User: My target is PhnG, a phosphonate C-P lyase system protein from Desulfosporosinus: MIRKRRTMILIKGSSDVPAKLAQKIQDSYEVKTIEESNNGLVMIKVREKAKQSLFYLGEVLITECKVMINGFLGIGMVQGHQPELAYNLAVIDAAYNASLA

My starting nanobody, numbered sequentially, is: QVQLVESGGALVQPGGSLRLSCAASGFTSRIELMRWYRQAPGKEREWVAGMFVKTGSTSYEDSVKGRFTISRDDARNTVYLQMNSLKPEDTAVYYCNVKSGRSYWGQGTQVTVSS

In silico complex, binder last:
Amino acid sequence: MIRKRRTMILIKGSSDVPAKLAQKIQDSYEVKTIEESNNGLVMIKVREKAKQSLFYLGEVLITECKVMINGFLGIGMVQGHQPELAYNLAVIDAAYNASLA
Amino acid sequence: QVQLVESGGALVQPGGSLRLSCAASGFTSRIELMRWYRQAPGKEREWVAGMFVKTGSTSYEDSVKGRFTISRDDARNTVYLQMNSLKPEDTAVYYCNVKSGRSYWGQGTQVTVSS
């Protein structure tokens, strides 16, 4: 929940905000790439309230990236093919998990 | 010692083309990500294009997509930015940025698009 909310706020802002923030982190800290940006498919699931059942609506193309800062993992995930944005979000997530300034 | 040297900046007319180069040397770890940024007078530096070295995957800022192409010469450890259909708003100092663990910056090369 917290990661999804943080990602939504960053994406809704200027397209430059994730890039600027991630770049400041990279200038100061070593970022270890765990999984370079790559495409995947995510199944869309919906819970029907009345029957409390799950069913699939379809698949969505995503780009996912994983990095590490000071031993803390960060994951970036965005809809579509967006390798730079996924990377930048992963860096921000790792820095947040590592409690960096 | 890590060194990034940009070159190829020039004065060109609108509609013209330029190719920028960034020669990377002195890296002891694998170069992971190569990027171009630019900074127009009185504005903040903005990302323009990036390339993930292992996969060759590229990304571009919307205003340059279709006009600019990032590419790499593995043998020379050099990244390029081919800029076509140049516009006055592309006028800026262009910076190379390379990530190898941390990120590193070059000194910049001036591109001016004016009639």

How does it sit?

Reply: It has no convincing placement on PhnG. Every structure and outcome here is computed, and none is measured.

User: I plan to edit the binder with F52Y, T55D and S57D in CDR2 and R102S in CDR3, where no contacts are established. What happens to binding?

Reply: Predicted binding decreases. The more acidic candidate also lacks a reliable pose, so contacts cannot say why.

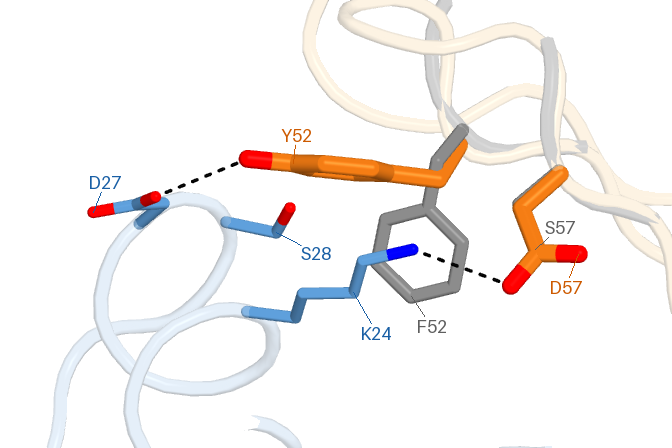
F52Y and S57D near target Lys24, Asp27 and Ser28, with the old binder overlaid on the new pose (old side chains gray, new orange, target blue). The close-ups each come from a single predicted structure, whose polar contacts are dashed; only those that persist from model to model count as bonds in the text.

User: Would swapping the baseline for L33M, F52I and T58G, also without known partners, improve our hit?

Reply: No, a predicted setback. The placement stays uncertain, and no single edit can be blamed.

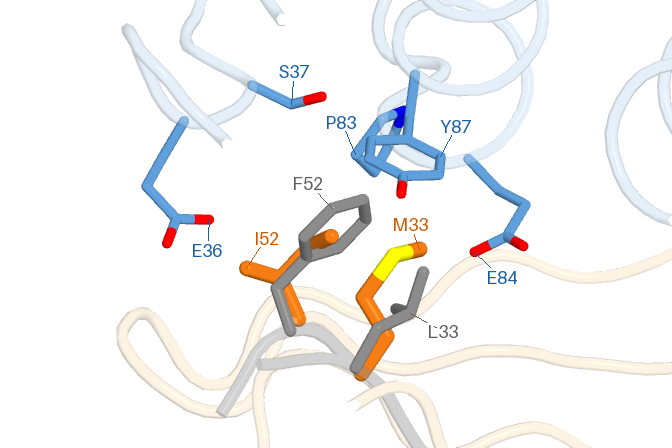
F52I and L33M with target Glu36, Pro83 and Tyr87.

User: Before I order E32D, R35Y, F52D and N97Y, again without defined contacts, do they hurt binding?

Reply: Yes, modelled binding suffers, with no dependable interface to explain it.

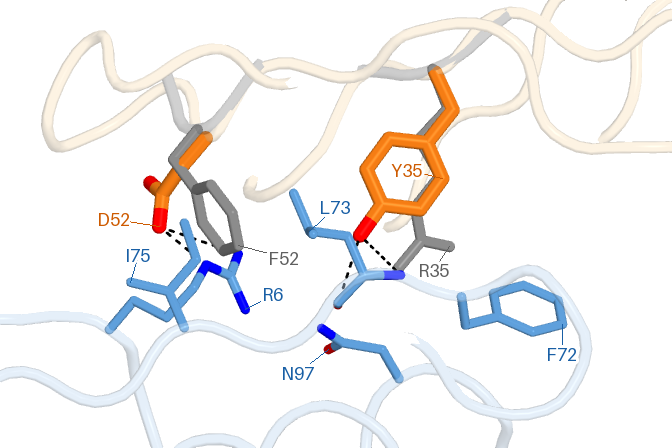
R35Y and F52D near target Arg6, Phe72 and Leu73, with the old binder overlaid on the new pose.

User: CDR1's Glu32 has no assigned partner. Is E32L alone a gain-of-binding variant?

Reply: No, it is predicted to lose binding. The acid may be useful, but the pose remains unresolved.

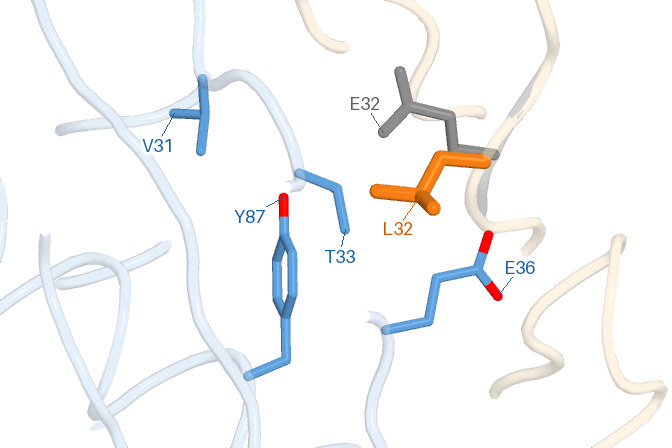
E32L with target Val31, Thr33 and Tyr87.

User: Does G101V, at a CDR3 glycine with no established contact, compromise recognition?

Reply: No, predicted recognition improves, and this becomes the baseline. A definite pose appears, with Val101 against target Glu30 and hydrogen bonding backbone to backbone with target Val31. Valine may help this loop settle in an extended shape.

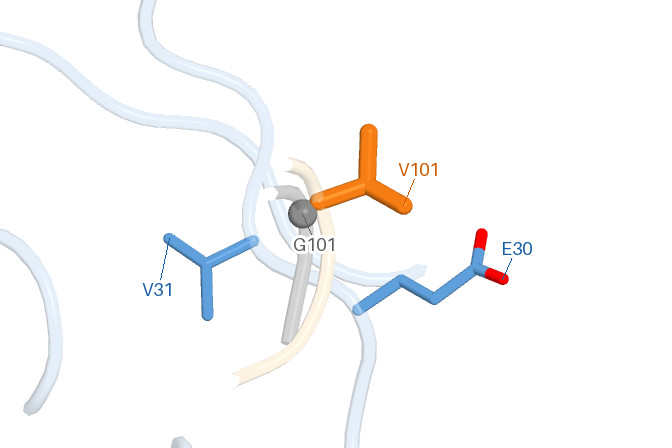
G101V with target Glu30 and Val31.

User: Binder Phe52 now rests on target Pro83, Glu84 and Tyr87, while Thr55, Asn97 and Arg102 graze target Glu36, Gln23 and Glu30, respectively. What consequence do F52I, T55R, N97D and R102L have?

Reply: Predicted binding becomes much weaker, and the pose is lost. Removing the aromatic ring is a plausible cause, though it is not tested alone.

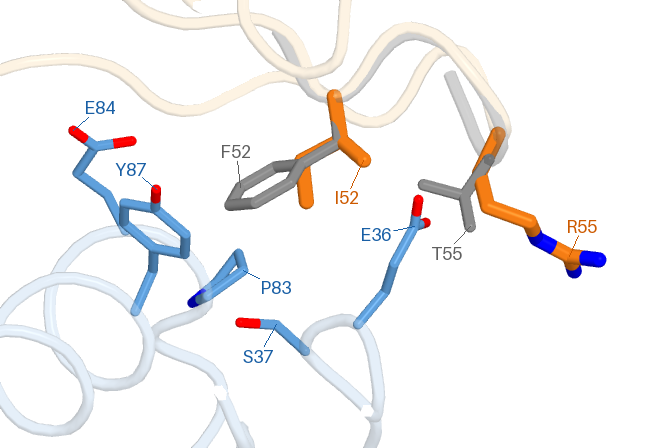
F52I and T55R overlaid on the earlier pose, with target Glu36, Pro83 and Tyr87.

User: Binder Ser29 has no steady partner, and Ser57 skims target His81 and Pro83. What happens with S29L and S57Y?

Reply: Predicted binding increases, and both edits carry forward. Tyr57 lies against His81 and Pro83, probably covering surface that serine cannot. Leu29 makes no lasting contact.

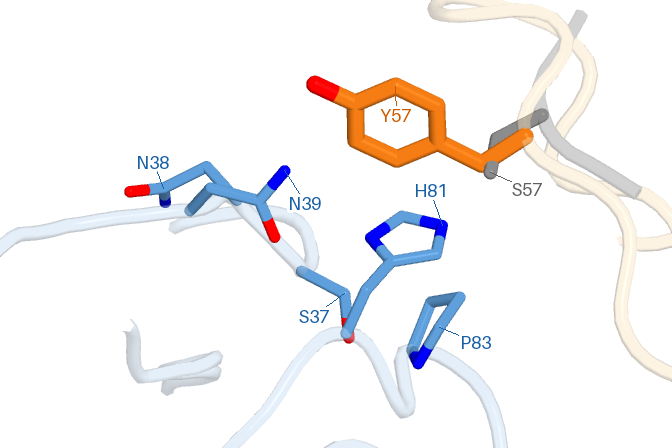
S57Y with target His81 and Pro83.

User: Binder Lys99 hydrogen bonds to target Val31's backbone and leans on Val31 and Tyr87; our Val101 contacts target Glu30 and Val31. Would K99Q with V101R improve on the baseline?

Reply: No, a large predicted setback, leaving no reliable pose. Changing both CDR3 contacts may unsettle the loop in this background.

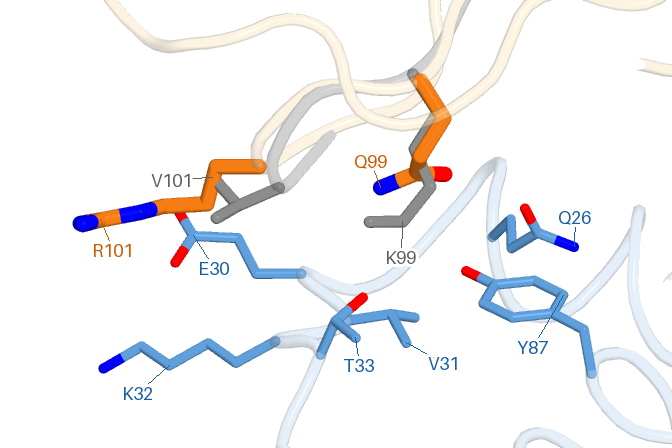
K99Q and V101R overlaid on the earlier pose, with target Glu30, Val31 and Tyr87.

User: Binder Val53 has no steady contact, and Val101 still meets target Glu30 and Val31. Do V53A and V101R hurt?

Reply: Yes, computed binding suffers. Arg101 keeps both contacts but also presses against target Lys32, where like charges may repel.

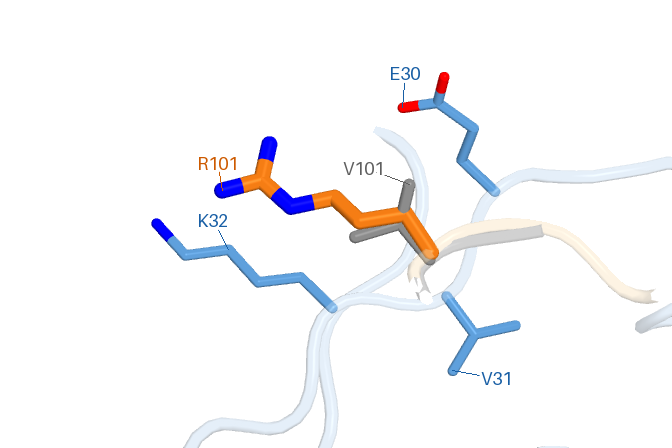
V101R with target Glu30, Val31 and Lys32.

User: Binder Ile31 has no regular partner, Thr55 brushes target Glu36 and Ser37, and Lys99 and Val101 still hold target Val31. Do I31P, T55S, K99Q and V101R gain binding?

Reply: Yes, a predicted gain, making a new baseline. Ser55 hydrogen bonds to target Glu36, and Gln99 to target Gln26. Arg101 keeps its backbone bond, still beside target Lys32. Binder Arg35 and Ser103 gain bonds to target Asn88 and Asp27, and Glu36 trades our Arg30 and Lys54 for Phe52. Since K99Q with V101R fares badly alone, Ser55, the non-contacting Pro31, or both evidently change how that pair fits.

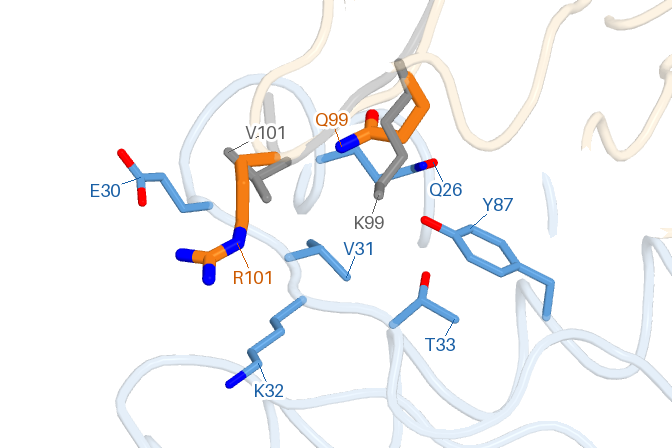
K99Q and V101R with target Gln26, Val31 and Lys32.

User: Binder Ser59 lightly touches target Pro83 and Glu84, and Asn97 just reaches target Gln23. Do S59I and N97Y compromise recognition?

Reply: Yes, severely in the prediction, and the placement becomes uncertain. Larger side chains may not fit beside these helices.

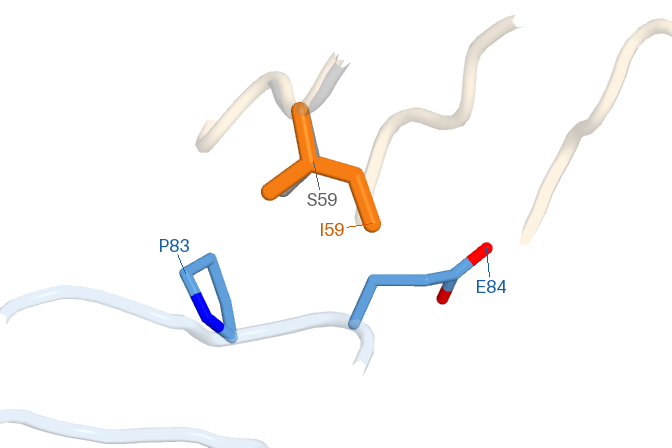
S59I overlaid on the earlier pose, with target Pro83 and Glu84.

User: CDR2's Gly50 grazes target Glu84. What consequence does G50L have?

Reply: Modelled binding becomes much weaker. Leu50 contacts Glu84, but binder Arg35 loses hydrogen bonds to target Gln23 and Asn88, and binder Tyr37 loses its bond to Gln23. The bulk probably wedges this polar patch apart.

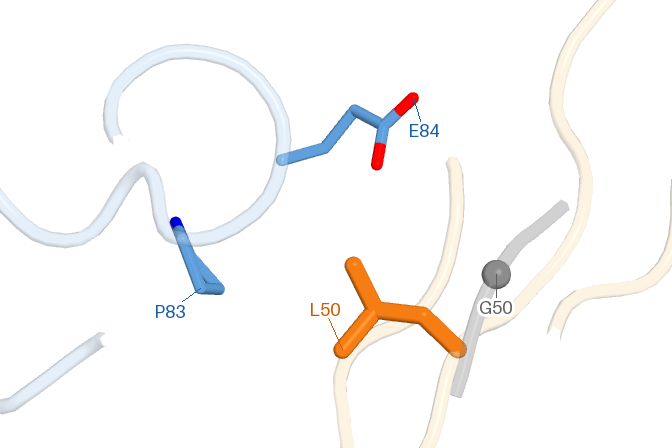
G50L with target Pro83 and Glu84.

User: Binder Tyr57 covers target His81 and Pro83, and Gln99 bonds to and rests on target Gln26. What happens with Y57F and Q99N?

Reply: Predicted binding decreases. Phe57 retains only His81, while Asn99 keeps the hydrogen bond without the packing. Both shorter side chains seem to fit less snugly.

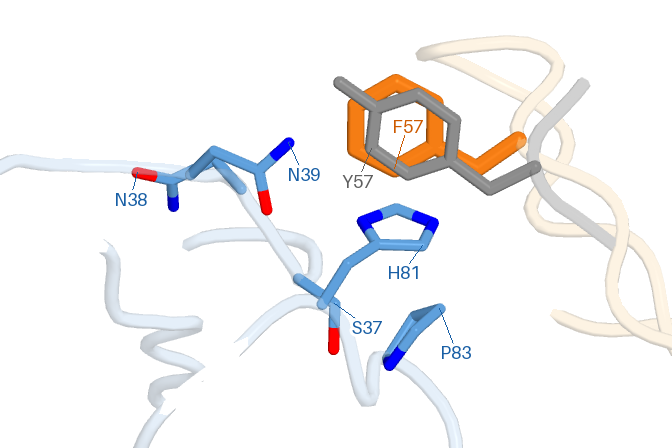
Y57F with target His81 and Pro83.

User: Binder Leu33 sits on target Tyr87, and Phe52 spans target Glu36, Ser37, Pro83, Glu84 and Tyr87. Our Ser59 skims Pro83 and Glu84, and Ser100 skims target Val31. Would L33I, F52P, S59K and S100V improve our hit?

Reply: No, a major predicted setback, with no settled pose. Proline probably cannot replace the ring's broad contact, though the other edits may contribute.

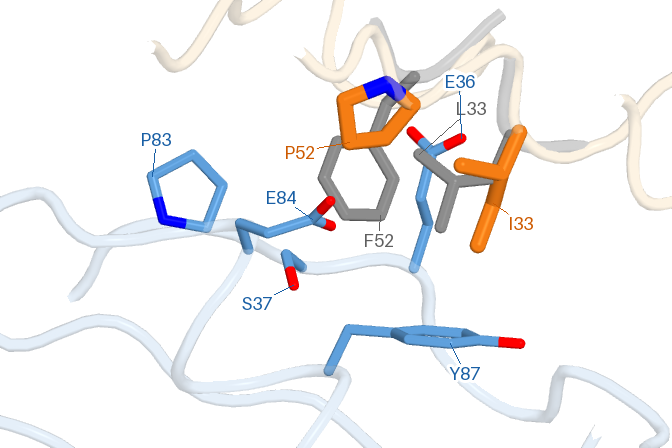
F52P and L33I overlaid on the earlier pose, with target Glu36, Pro83 and Tyr87.

User: Binder Leu33 contacts target Tyr87, Gly50 borders target Glu84, and Arg101 meets target Val31 and Lys32. Do L33K, G50D and R101F hurt?

Reply: Yes, predicted binding suffers badly, and the pose dissolves. Asp50 could crowd and repel Glu84, while Lys33 would put charge into a hydrophobic contact.

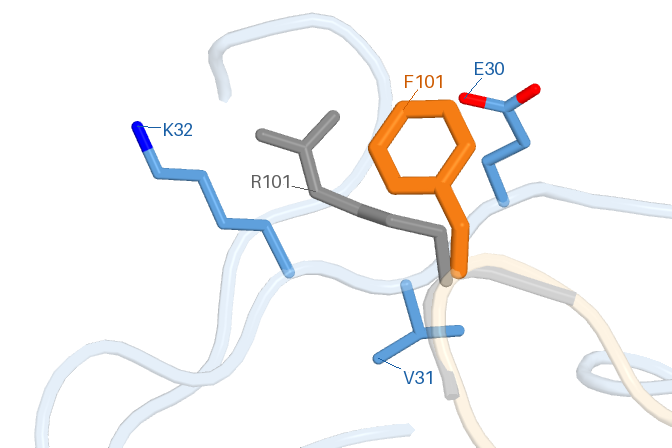
R101F overlaid on the earlier pose, with target Glu30, Val31 and Lys32.

User: Binder Arg30 now lacks a steady partner, while Val53 and Ser100 brush target Glu36 and Val31, respectively. Do R30P, V53A and S100A gain binding?

Reply: Yes, they are predicted to, and all join the baseline. Ala53's backbone bonds to Glu36, while Pro30 and Ala100 make no steady contact. Binder Glu32 gains a bond to target Thr33's backbone, and Arg35 settles against target Tyr87, although our Phe52 and Tyr57 lose packing on Glu84 and Pro83. A subtle reshaping of the loops may be responsible.

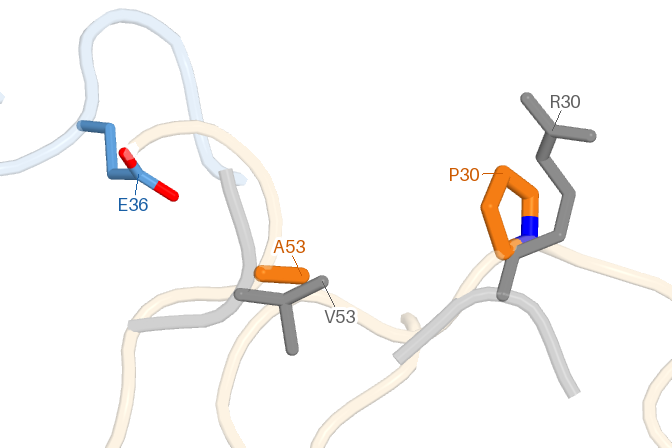
V53A and R30P with target Glu36.

User: Binder Ser55 hydrogen bonds to target Glu36; Arg101 pairs with target Val31's backbone and crowds Lys32. Do S55R and R101G compromise recognition?

Reply: No, predicted recognition improves, and both are kept. Arg55 bonds to and lies along target Glu36 and Asn38. Gly101 retains the backbone bond without a charge beside Lys32, so that bond needs no valine here. Binder Phe52 regains Glu84, and Tyr57 adds target Ser37 and Pro83. Longer reach and relieved repulsion could both help.

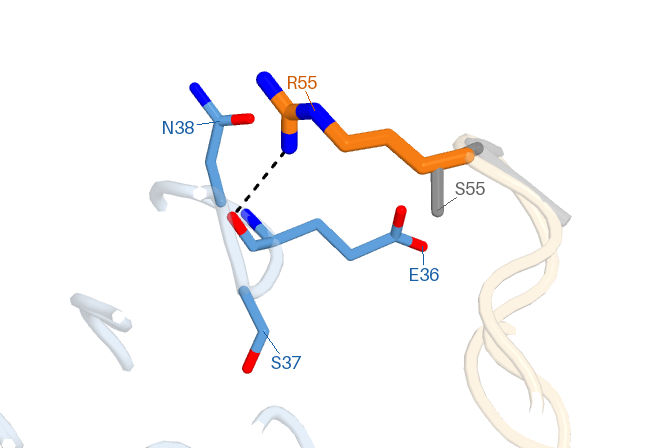
S55R with target Glu36, Ser37 and Asn38.

User: Which design is best overall?

Reply: That last candidate, with a confidently modelled interface and far better predicted binding than the start: QVQLVESGGALVQPGGSLRLSCAASGFTLPPELMRWYRQAPGKEREWVAGMFAKRGYTSYEDSVKGRFTISRDDARNTVYLQMNSLKPEDTAVYYCNVQAGRSYWGQGTQVTVSS

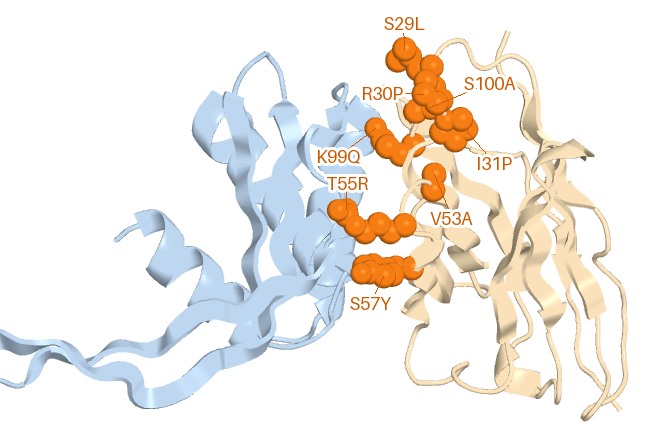
The final complex, with the target pale blue, the binder pale orange and side chains differing from the start as orange spheres.

User: What does this target want from a binder?

Reply: The predictions favor hydrophobic cover for target His81, Pro83 and Tyr87, supplied by binder Leu33, Phe52 and Tyr57. Every candidate replacing Phe52 fares worse, though always alongside other edits.

The target's helices also suit polar partners. Binder Arg35 bonds to Gln23, Gln26 and Asn88 and forms a salt bridge with Glu84, while binder Gln99 and Ser103 reach Gln26 and Asp27. The framework adds Tyr37 and Trp105 at target Gln23, Trp47 at Glu84, and Glu44 opposite Lys20.

Backbone bonds matter too, from binder positions 53 to 55 to target Glu36, and from position 101 to target Val31. Arginine at 55 extends to target Asn38, and glutamate at 32 holds target Thr33.

Above all, the predictions argue against bulk at binder position 50. More tentatively, they disfavor large residues at 59 and 97, shortening 57 and 99 together, and positive charge beside target Lys32.